# Designing a minibinder against 5-formyltetrahydrofolate cyclo-ligase

The target is a bacterial 5-formyltetrahydrofolate cyclo-ligase, and the binder is a minibinder of 65 residues.

Target sequence: MTKKALRSDIIKKRQSIDERVRVNAPAIILDKLLSMPEFTHANVISSFVSFRDELEMNAINTFIIAKHKTLLLPYIDSNPKKMVFYKVEDLSQLVKNDFGIFEPDPSIHKRFDPQEIECVLTPGVAFDMRGFRLGYGGGFYDKFFSEIKKTTPKIGVAYEMQFVETLPVEEYDQPITHLVTETGIRVFMSS

Starting design, the first lead: MKTPEQEFGEELEELKREDPEGAEAFRKQFEVAKRLAEEGNERSRRIAERLYKAILAVLARFRRA

Computed backbone of the complex, before any changes:
């Protein structure tokens, strides 16, 4: 199955997740994150803003802000085309881009160096048994992962149904270190 | 029986006394959910309900942690 076909299949199936799972998963996932030193000891955390039927992240992002930690959220710079992270203290200040994704405003938010990030909460369409992820097709997270410290935890955060046995992998794909879903925590071996 | 809004308001008032900046972060997200619910379409109402429940559940964890 191609990456494109697999994305479509999983996104379609995600639209039909049981409403009780969808409503309860953010708090359950937060409980699991709170059991992980990789999350609780981090003071500079990059996260993401949910798009369409992704796991609701605003409650977890609010928790990070309320704990007086540095929350970083992604902005897609158009020249050069790359993902950069900005500190956000107020989620109501996010601005919707041309793709319908809420992002920081570079005119008011402070940009952070990727080397300062201590924990990365990672989105994706799917994740496999080796810790590889299927993104939305832009390659932004793989490039971003090359800019952070190699030891920085990369925690996939998703519904359990987004976990698959095997994904197609390309040369520059970089695995995550952990996956947290509403059913559990997976730790991936460094290869 | 308390509404979700009444329950959330009570939790926030307790937090305000302990951590006013933390309470403000939660209050702002409650307002986002309220505005979504006021848009009057079914999709926005479902998103608002999900956000209300998630924020309330996370607030409970915040006060314990």
């Amino acid at each position: 199955m191609t990456k494109k076909a697999l994305r479509s299949d999983i996104i379609k199936k995600r639209q039909s997740i049981d409403e009780r799972v969808r409503v309860n998963a953010p708090a359950i996932i937060l409980d699991k994150l709170l059991s992980m030193p990789e999350f609780t000891h981090a003071n500079v955390i990059s996260s993401f803003v949910s798009f369409r039927d992704e796991l609701e992240m605003n409650a977890i992002n609010t928790f990070i802000i309320a704990k007086h930690k540095t929350l970083l959220l992604p902005y897609i710079d158009s020249n050069p085309k790359k993902m950069v992270f900005y500190k956000v203290e107020d989620l109501s200040q996010l601005v919707k881009n041309d793709f319908g994704i809420f992002e920081p405003d570079p005119s008011i938010h402070k940009r952070f160096d990727p080397q300062e990030i201590e924990c990365v909460l990672t989105p994706g369409v799917a994740f496999d048994m080796r810790g590889f992820r299927l993104g939305y097709g832009g390659g932004f997270y793989d490039k971003f992962f090359s800019e952070i410290k190699k030891t920085t935890p990369k925690i996939g955060v998703a519904y359990e149904m987004q976990f698959v046995e095997t994904l197609p992998v390309e040369e520059y794909d970089q695995p995550i270190t952990h996956l947290v879903t509403e059913t559990g925590i997976r730790v991936f071996m460094s290869s | 029986m308390k509404t979700p809004e009444q329950e959330f308001g009570e939790e926030l008032e307790e937090l305000k006394r302990e951590d006013p900046e933390g309470a403000e972060a939660f209050r702002k997200q409650f307002e986002v959910a309220k505005r979504l619910a006021e848009e009057g379409n079914e999709r926005s109402r479902r998103i608002a309900e999900r956000l209300y429940k998630a924020i309330l559940a996370v607030l409970a964890r915040f006060r314990r942690a």

Every structure and every outcome below is computed; no laboratory measurement of affinity supports any of them.

1. What happens when Ile47Arg and Val58Phe enter the third helix together? In the starting design, Ile47 has no steady contact with the target, while Val58 packs against the target's Ala27, Leu30, Ala59 and Phe63. The pair is predicted to destabilize the complex strongly, so the starting design remains the current lead. The model no longer settles on a reliable placement for the binder, so there are no new contacts to read. Phenylalanine is much bulkier than valine and may not fit this nonpolar site, but this variant cannot separate the two mutations.

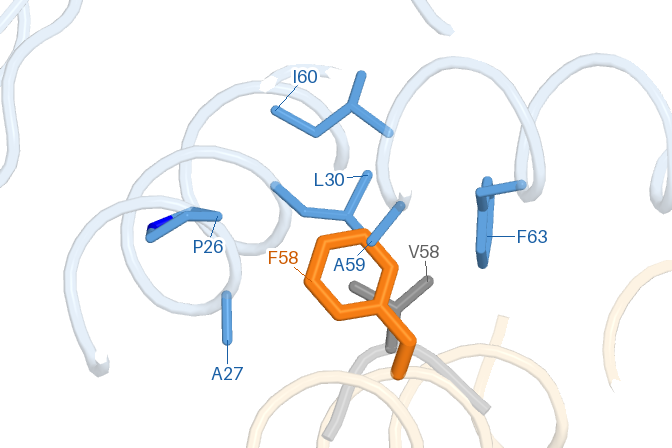
Close-up of Val58Phe, with the old side chain in gray, the new one in orange and the target's Pro26, Ala27, Leu30, Ala59, Ile60 and Phe63 in blue. These views use one predicted model apiece and draw its polar contacts as dashes; the text counts only contacts that most of the models share.

2. And if Val58Phe is paired with Glu49Val instead? Glu49, also on the third helix, makes no steady contact with the target; Val58 sits among the same nonpolar target residues as before. This variant scores far below the current lead in the predictions, and the lead is kept. Again the modelled placement is unreliable, so the contacts cannot explain the result. The bulk of the phenylalanine is a plausible cause, though the loss of Glu49's charge is not ruled out here.

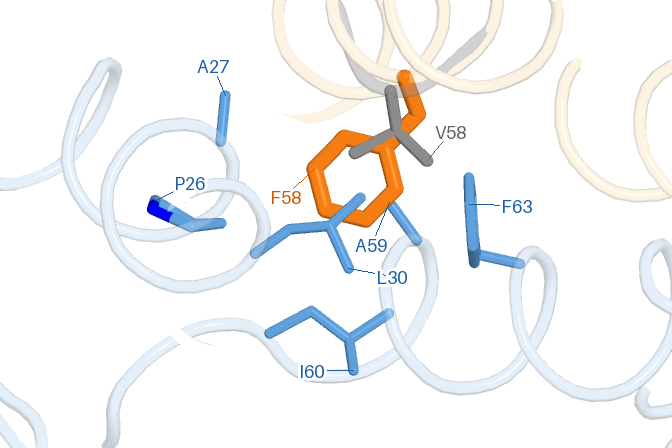
Close-up of Val58Phe, made here alongside Glu49Val, with the target's Pro26, Ala27, Leu30, Ala59, Ile60 and Phe63.

3. What does a longer side chain do next door, in Ala57Met? Ala57 is on the third helix and only grazes the target's Ala27. Predicted binding is improved, and this variant becomes the current lead. Met57 now packs against the target's Val23 as well as Ala27. The likely reason is size: methionine is nonpolar like alanine but longer, so it can cover more of a nonpolar patch.

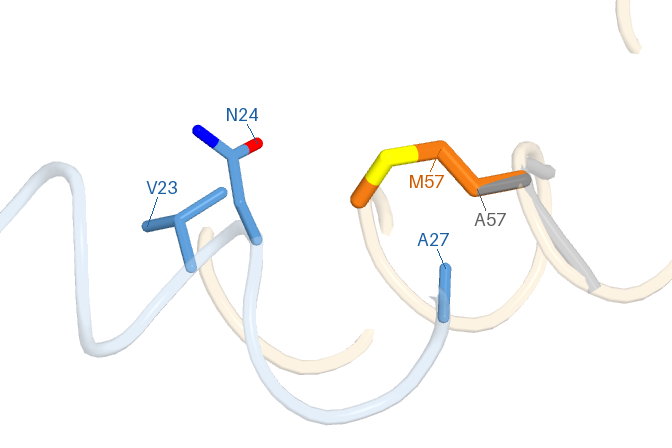
Close-up of Ala57Met, with the target's Val23, Asn24 and Ala27.

4. How does Val58Phe behave alone, in a lead that carries Met57? Here Val58 packs against the target's Leu30, Ala59 and Phe63. The mutation is predicted to weaken binding by a large margin, and the Met57 design stays in front. No trustworthy placement comes out of the model, so the new side chain's contacts are unknown. With no partner mutation to share the blame, the extra bulk of phenylalanine looks like the simplest explanation.

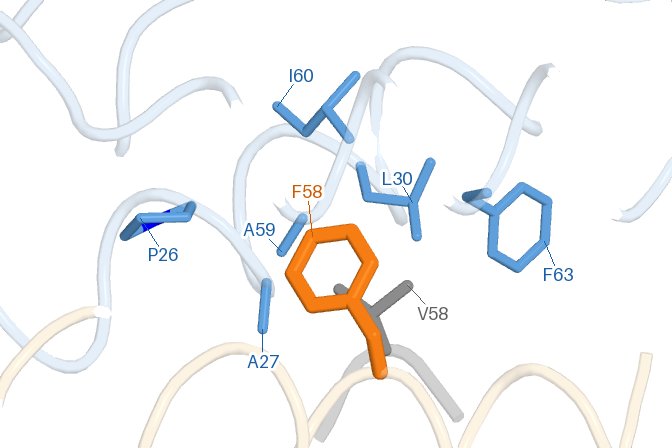
Close-up of Val58Phe in the Met57 design, with the target's Pro26, Ala27, Leu30, Ala59, Ile60 and Phe63.

5. Can a charged side chain stand in for an aromatic one, as in Phe62Arg? Phe62, near the end of the third helix, packs against the target's Phe63, Ala66 and Lys67. The complex is predicted to be strongly destabilized, and the lead does not change. Position 62 keeps only a hydrogen bond from its own backbone to the target's Lys67, although the binder's Ala25 gains packing on the target's Ile65. Arginine probably cannot replace the nonpolar, aromatic surface that Phe62 offered.

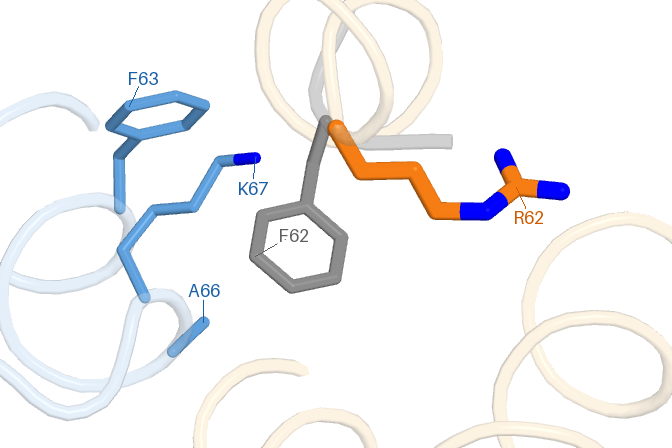
Close-up of Phe62Arg, with the target's Phe63, Ala66 and Lys67.

6. Does it matter which positive side chain sits at position 50, as tested by Arg50Lys? Arg50, on the third helix, forms a salt bridge with the target's Glu19 and packs on the target's Arg22, despite their like charges. This variant scores far below the current lead in the predictions and is set aside. Lys50 still lies against Arg22, but the salt bridge is gone. Elsewhere the binder gains packing: Gln29 and Leu51 on the target's Asn58, and Val32 on its Ser92. These gains evidently do not compensate, and the lost salt bridge is the likeliest reason.

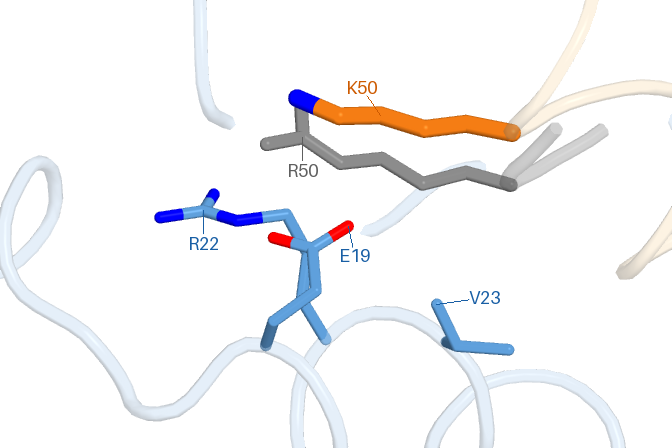
Close-up of Arg50Lys, with the target's Glu19, Arg22 and Val23.

7. What if both helices change at once, with Ala25Pro in the second and Ala54Asp in the third? Ala25 makes only light contact with the target's Thr62 and Ile65, whereas Ala54 packs on the target's Pro26. Together the mutations are predicted to weaken binding greatly, and the lead holds. The model offers no dependable placement to inspect. Proline tends to disrupt a helix, and aspartate brings charge to a spot that had nonpolar packing; either could be responsible, and this variant does not say which.

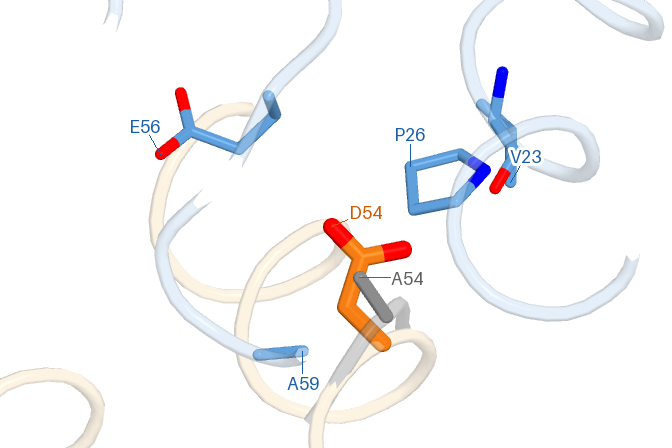
Close-up of Ala54Asp, made alongside Ala25Pro, with the target's Val23, Pro26, Glu56 and Ala59.

8. What about a positive charge at that third-helix position, Ala54Lys? As before, the small Ala54 packs on the target's Pro26. Predicted binding is much reduced, and the lead is unchanged. The placement is once more too uncertain to give contacts. A long, charged side chain is probably a poor substitute for a small nonpolar one beside a proline.

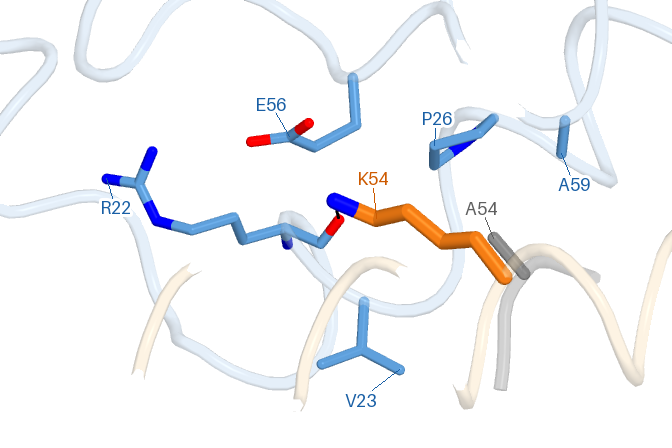
Close-up of Ala54Lys, with the target's Arg22, Val23, Pro26, Glu56 and Ala59.

9. Does swapping one positive residue for another matter at position 46, in Arg46Lys? Arg46 is on the third helix and has no steady contact with the target. Predicted binding is essentially unchanged, so the mutation is not carried forward. Lys46 merely brushes the target's Glu19. Since the charge is kept and little was touching the target to begin with, a flat result makes sense.

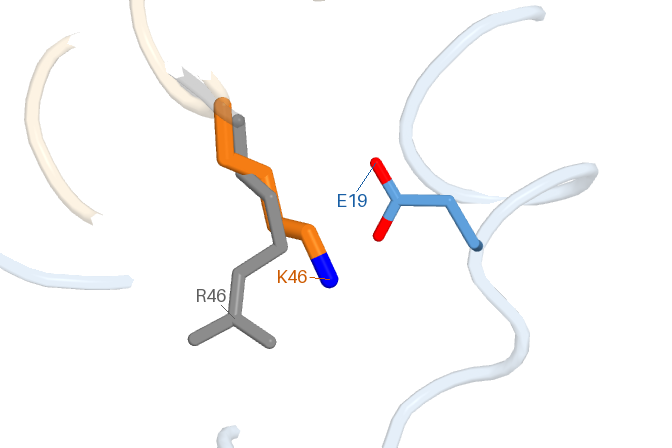
Close-up of Arg46Lys, with the target's Glu19.

10. What do Gly22Ala, in the second helix, and Ile47Arg, in the third, do as a pair? Gly22 lightly touches the target's Ala66 and His68, and Ile47 touches nothing steadily. The pair is predicted to stabilize the complex, and it joins Met57 in the new current lead. Ala22 now packs on the target's Ala66, while Arg47 still has no steady target contact. The added methyl group of alanine may help through that packing, but the mutations were not tested separately, so the credit stays undivided.

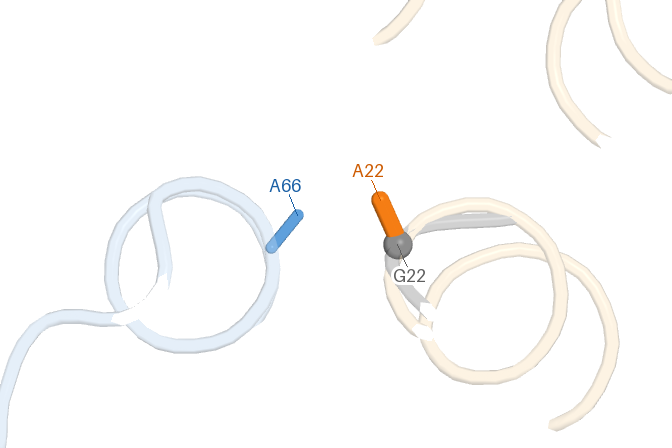
Close-up of Gly22Ala, made alongside Ile47Arg, with the target's Ala66.

11. How does Val58Phe fare in this updated lead? Val58 still packs on the target's Leu30, Ala59 and Phe63. The mutation is predicted to destabilize the complex strongly, and the lead stands. This time the model does place the ring, and Phe58 reaches a wider set of target residues: Pro26, Ala27, Leu30, Ala59, Ile60 and Phe63. Meanwhile the binder's Ala54 loses its packing on Pro26. The broader contact does not explain the poor result; perhaps fitting the larger ring costs more than its contacts return.

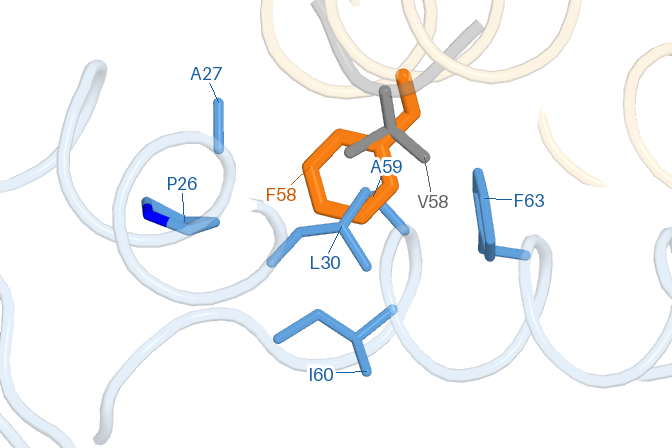
Close-up of Val58Phe in the design carrying Ala22, Arg47 and Met57, with the target's Pro26, Ala27, Leu30, Ala59, Ile60 and Phe63.

12. What does Glu49Val do by itself? Glu49 has no steady contact with the target. The variant scores about level with the current lead in the predictions, and the lead keeps its glutamate. Val49 makes no steady contact either, which fits a position that lies away from the interface.

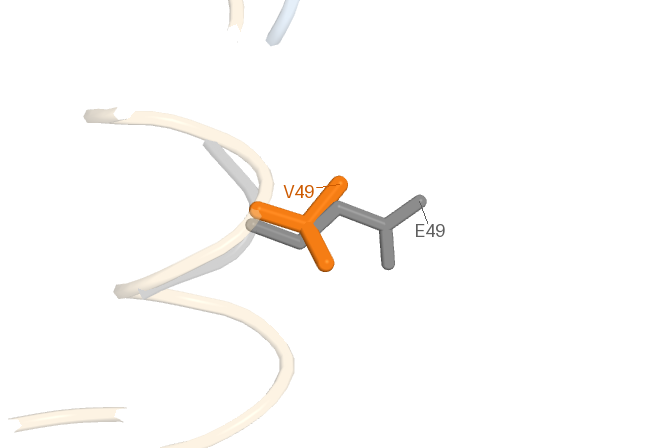
Close-up of Glu49Val, where no target residue is close enough to be drawn.

13. What if Arg50Ala and Lys53Arg are made together on the third helix? Arg50 pairs with the target's Glu19 and packs on its Arg22; Lys53 packs on the target's Val23. Predicted binding is plainly reduced, and the lead remains. Ala50 now packs on Val23, as does Arg53, but the salt bridge to Glu19 is missing. That loss is a reasonable suspect, in keeping with Arg50Lys, although Lys53Arg may also contribute.

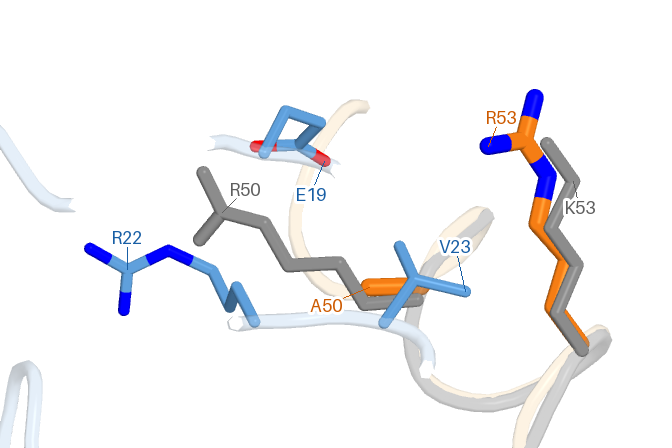
Close-up of Arg50Ala and Lys53Arg, with the target's Glu19, Arg22 and Val23.

14. How does the binder respond to Asp19Gln and Ala22Val? Asp19, in the loop before the second helix, hydrogen-bonds to the target's His68 and packs on it, while Ala22 packs on the target's Ala66. The pair is predicted to weaken binding severely, leaving the lead in place. Gln19 has no steady contact with the target, whereas Val22 still packs on Ala66. Losing the link to His68 may be the main cost, but the extra bulk at position 22 could matter too.

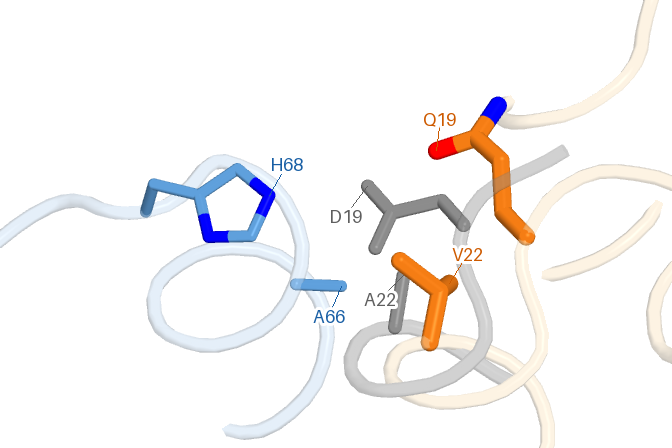
Close-up of Asp19Gln and Ala22Val, with the target's Ala66 and His68.

15. Does trimming a nonpolar side chain matter in Ile55Val? Ile55, on the third helix, just grazes the target's Ala59. Predicted binding is unchanged within the resolution of the ranking, and the lead keeps isoleucine. Val55 packs on Ala59, while the binder's Gln29 loses a hydrogen bond to the target's Asn58. The two side chains are similar in size and both nonpolar, which probably explains the small effect.

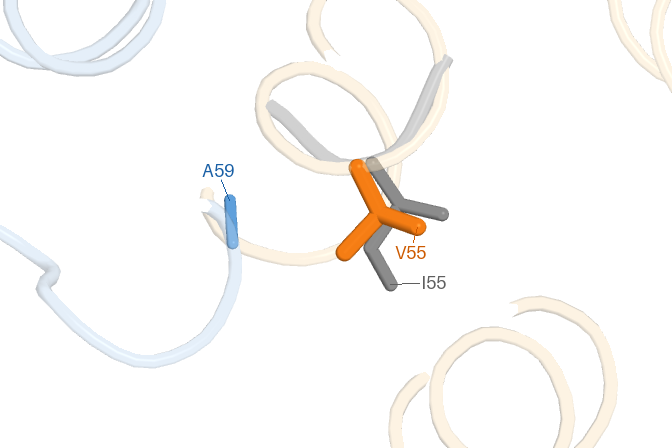
Close-up of Ile55Val, with the target's Ala59.

16. Does a larger second-helix side chain alter the picture for position 58, in Ala25Ile with Val58Phe? Ala25 lightly touches the target's Thr62 and Ile65; Val58 packs on the target's Leu30, Ala59 and Phe63. The variant scores far below the current lead in the predictions, and the lead survives. Ile25 packs on the target's Ile65 and Ala66, and Phe58 covers the same broad set of residues as it did alone in this lead. The binder's Arg50 gains packing on Val23, and Ala54 loses Pro26. The bulk of Phe58 remains the likely problem; what Ala25Ile does alone is unknown.

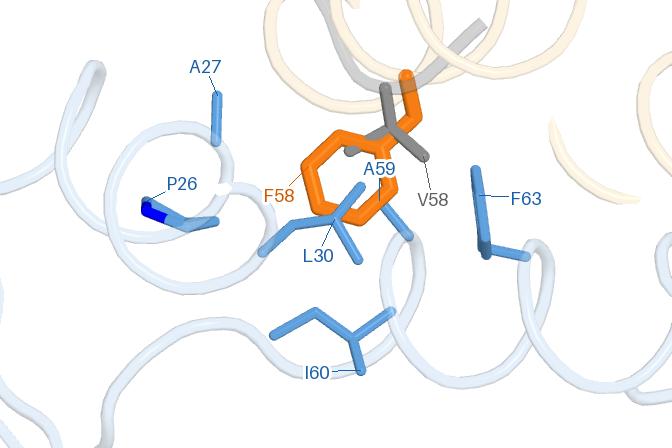
Close-up of Val58Phe, made alongside Ala25Ile, with the target's Pro26, Ala27, Leu30, Ala59, Ile60 and Phe63.

The overall best design is therefore the starting design with Gly22Ala, Ile47Arg and Ala57Met, and it is predicted to bind better than the start.

Final design: MKTPEQEFGEELEELKREDPEAAEAFRKQFEVAKRLAEEGNERSRRRAERLYKAILMVLARFRRA

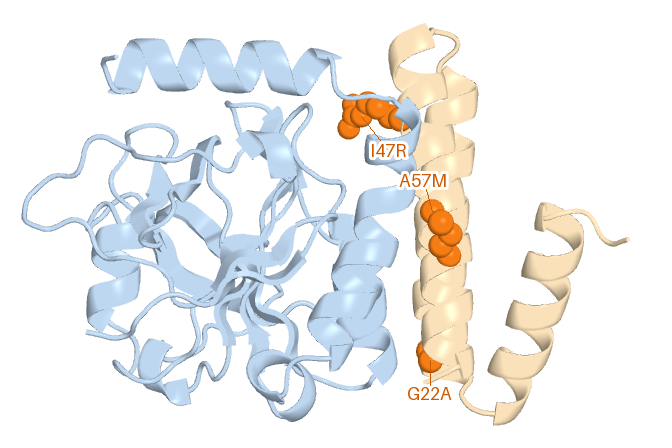
The whole final complex, with the target in pale blue, the binder in pale orange and the side chains that differ from the start as orange spheres.

What does this target want from a binder? The predictions favor a third helix with a nonpolar face and well-placed charges. At position 58 they favor valine over phenylalanine in every setting tried, even when the ring gains contacts. At position 57 they favor methionine over alanine, beside the target's Val23 and Ala27. Phe62 should stay aromatic rather than become arginine, since it packs on the target's Phe63, Ala66 and Lys67. At position 54, small and nonpolar is the safer choice next to the target's Pro26: lysine does badly alone, and aspartate does badly in a pair.

Charge matters where it has a partner. Arginine is favored at position 50, facing the target's Glu19; lysine is much worse, and alanine is worse in a pair. Binder residues Lys28 and Arg61 form modelled salt bridges with the target's Asp90 and Asp31 and were never varied, so keeping them is sensible but untested.

On the second-helix side, Asp19 near the target's His68 and a small alanine at position 22 look worth keeping, though both were changed only in company. Positions 46, 49 and 55 tolerate the single swaps tried, so they offer freedom more than gain. What to avoid is bulk at position 58, charge in place of nonpolar packing, and the loss of a salt bridge for the sake of new contacts elsewhere.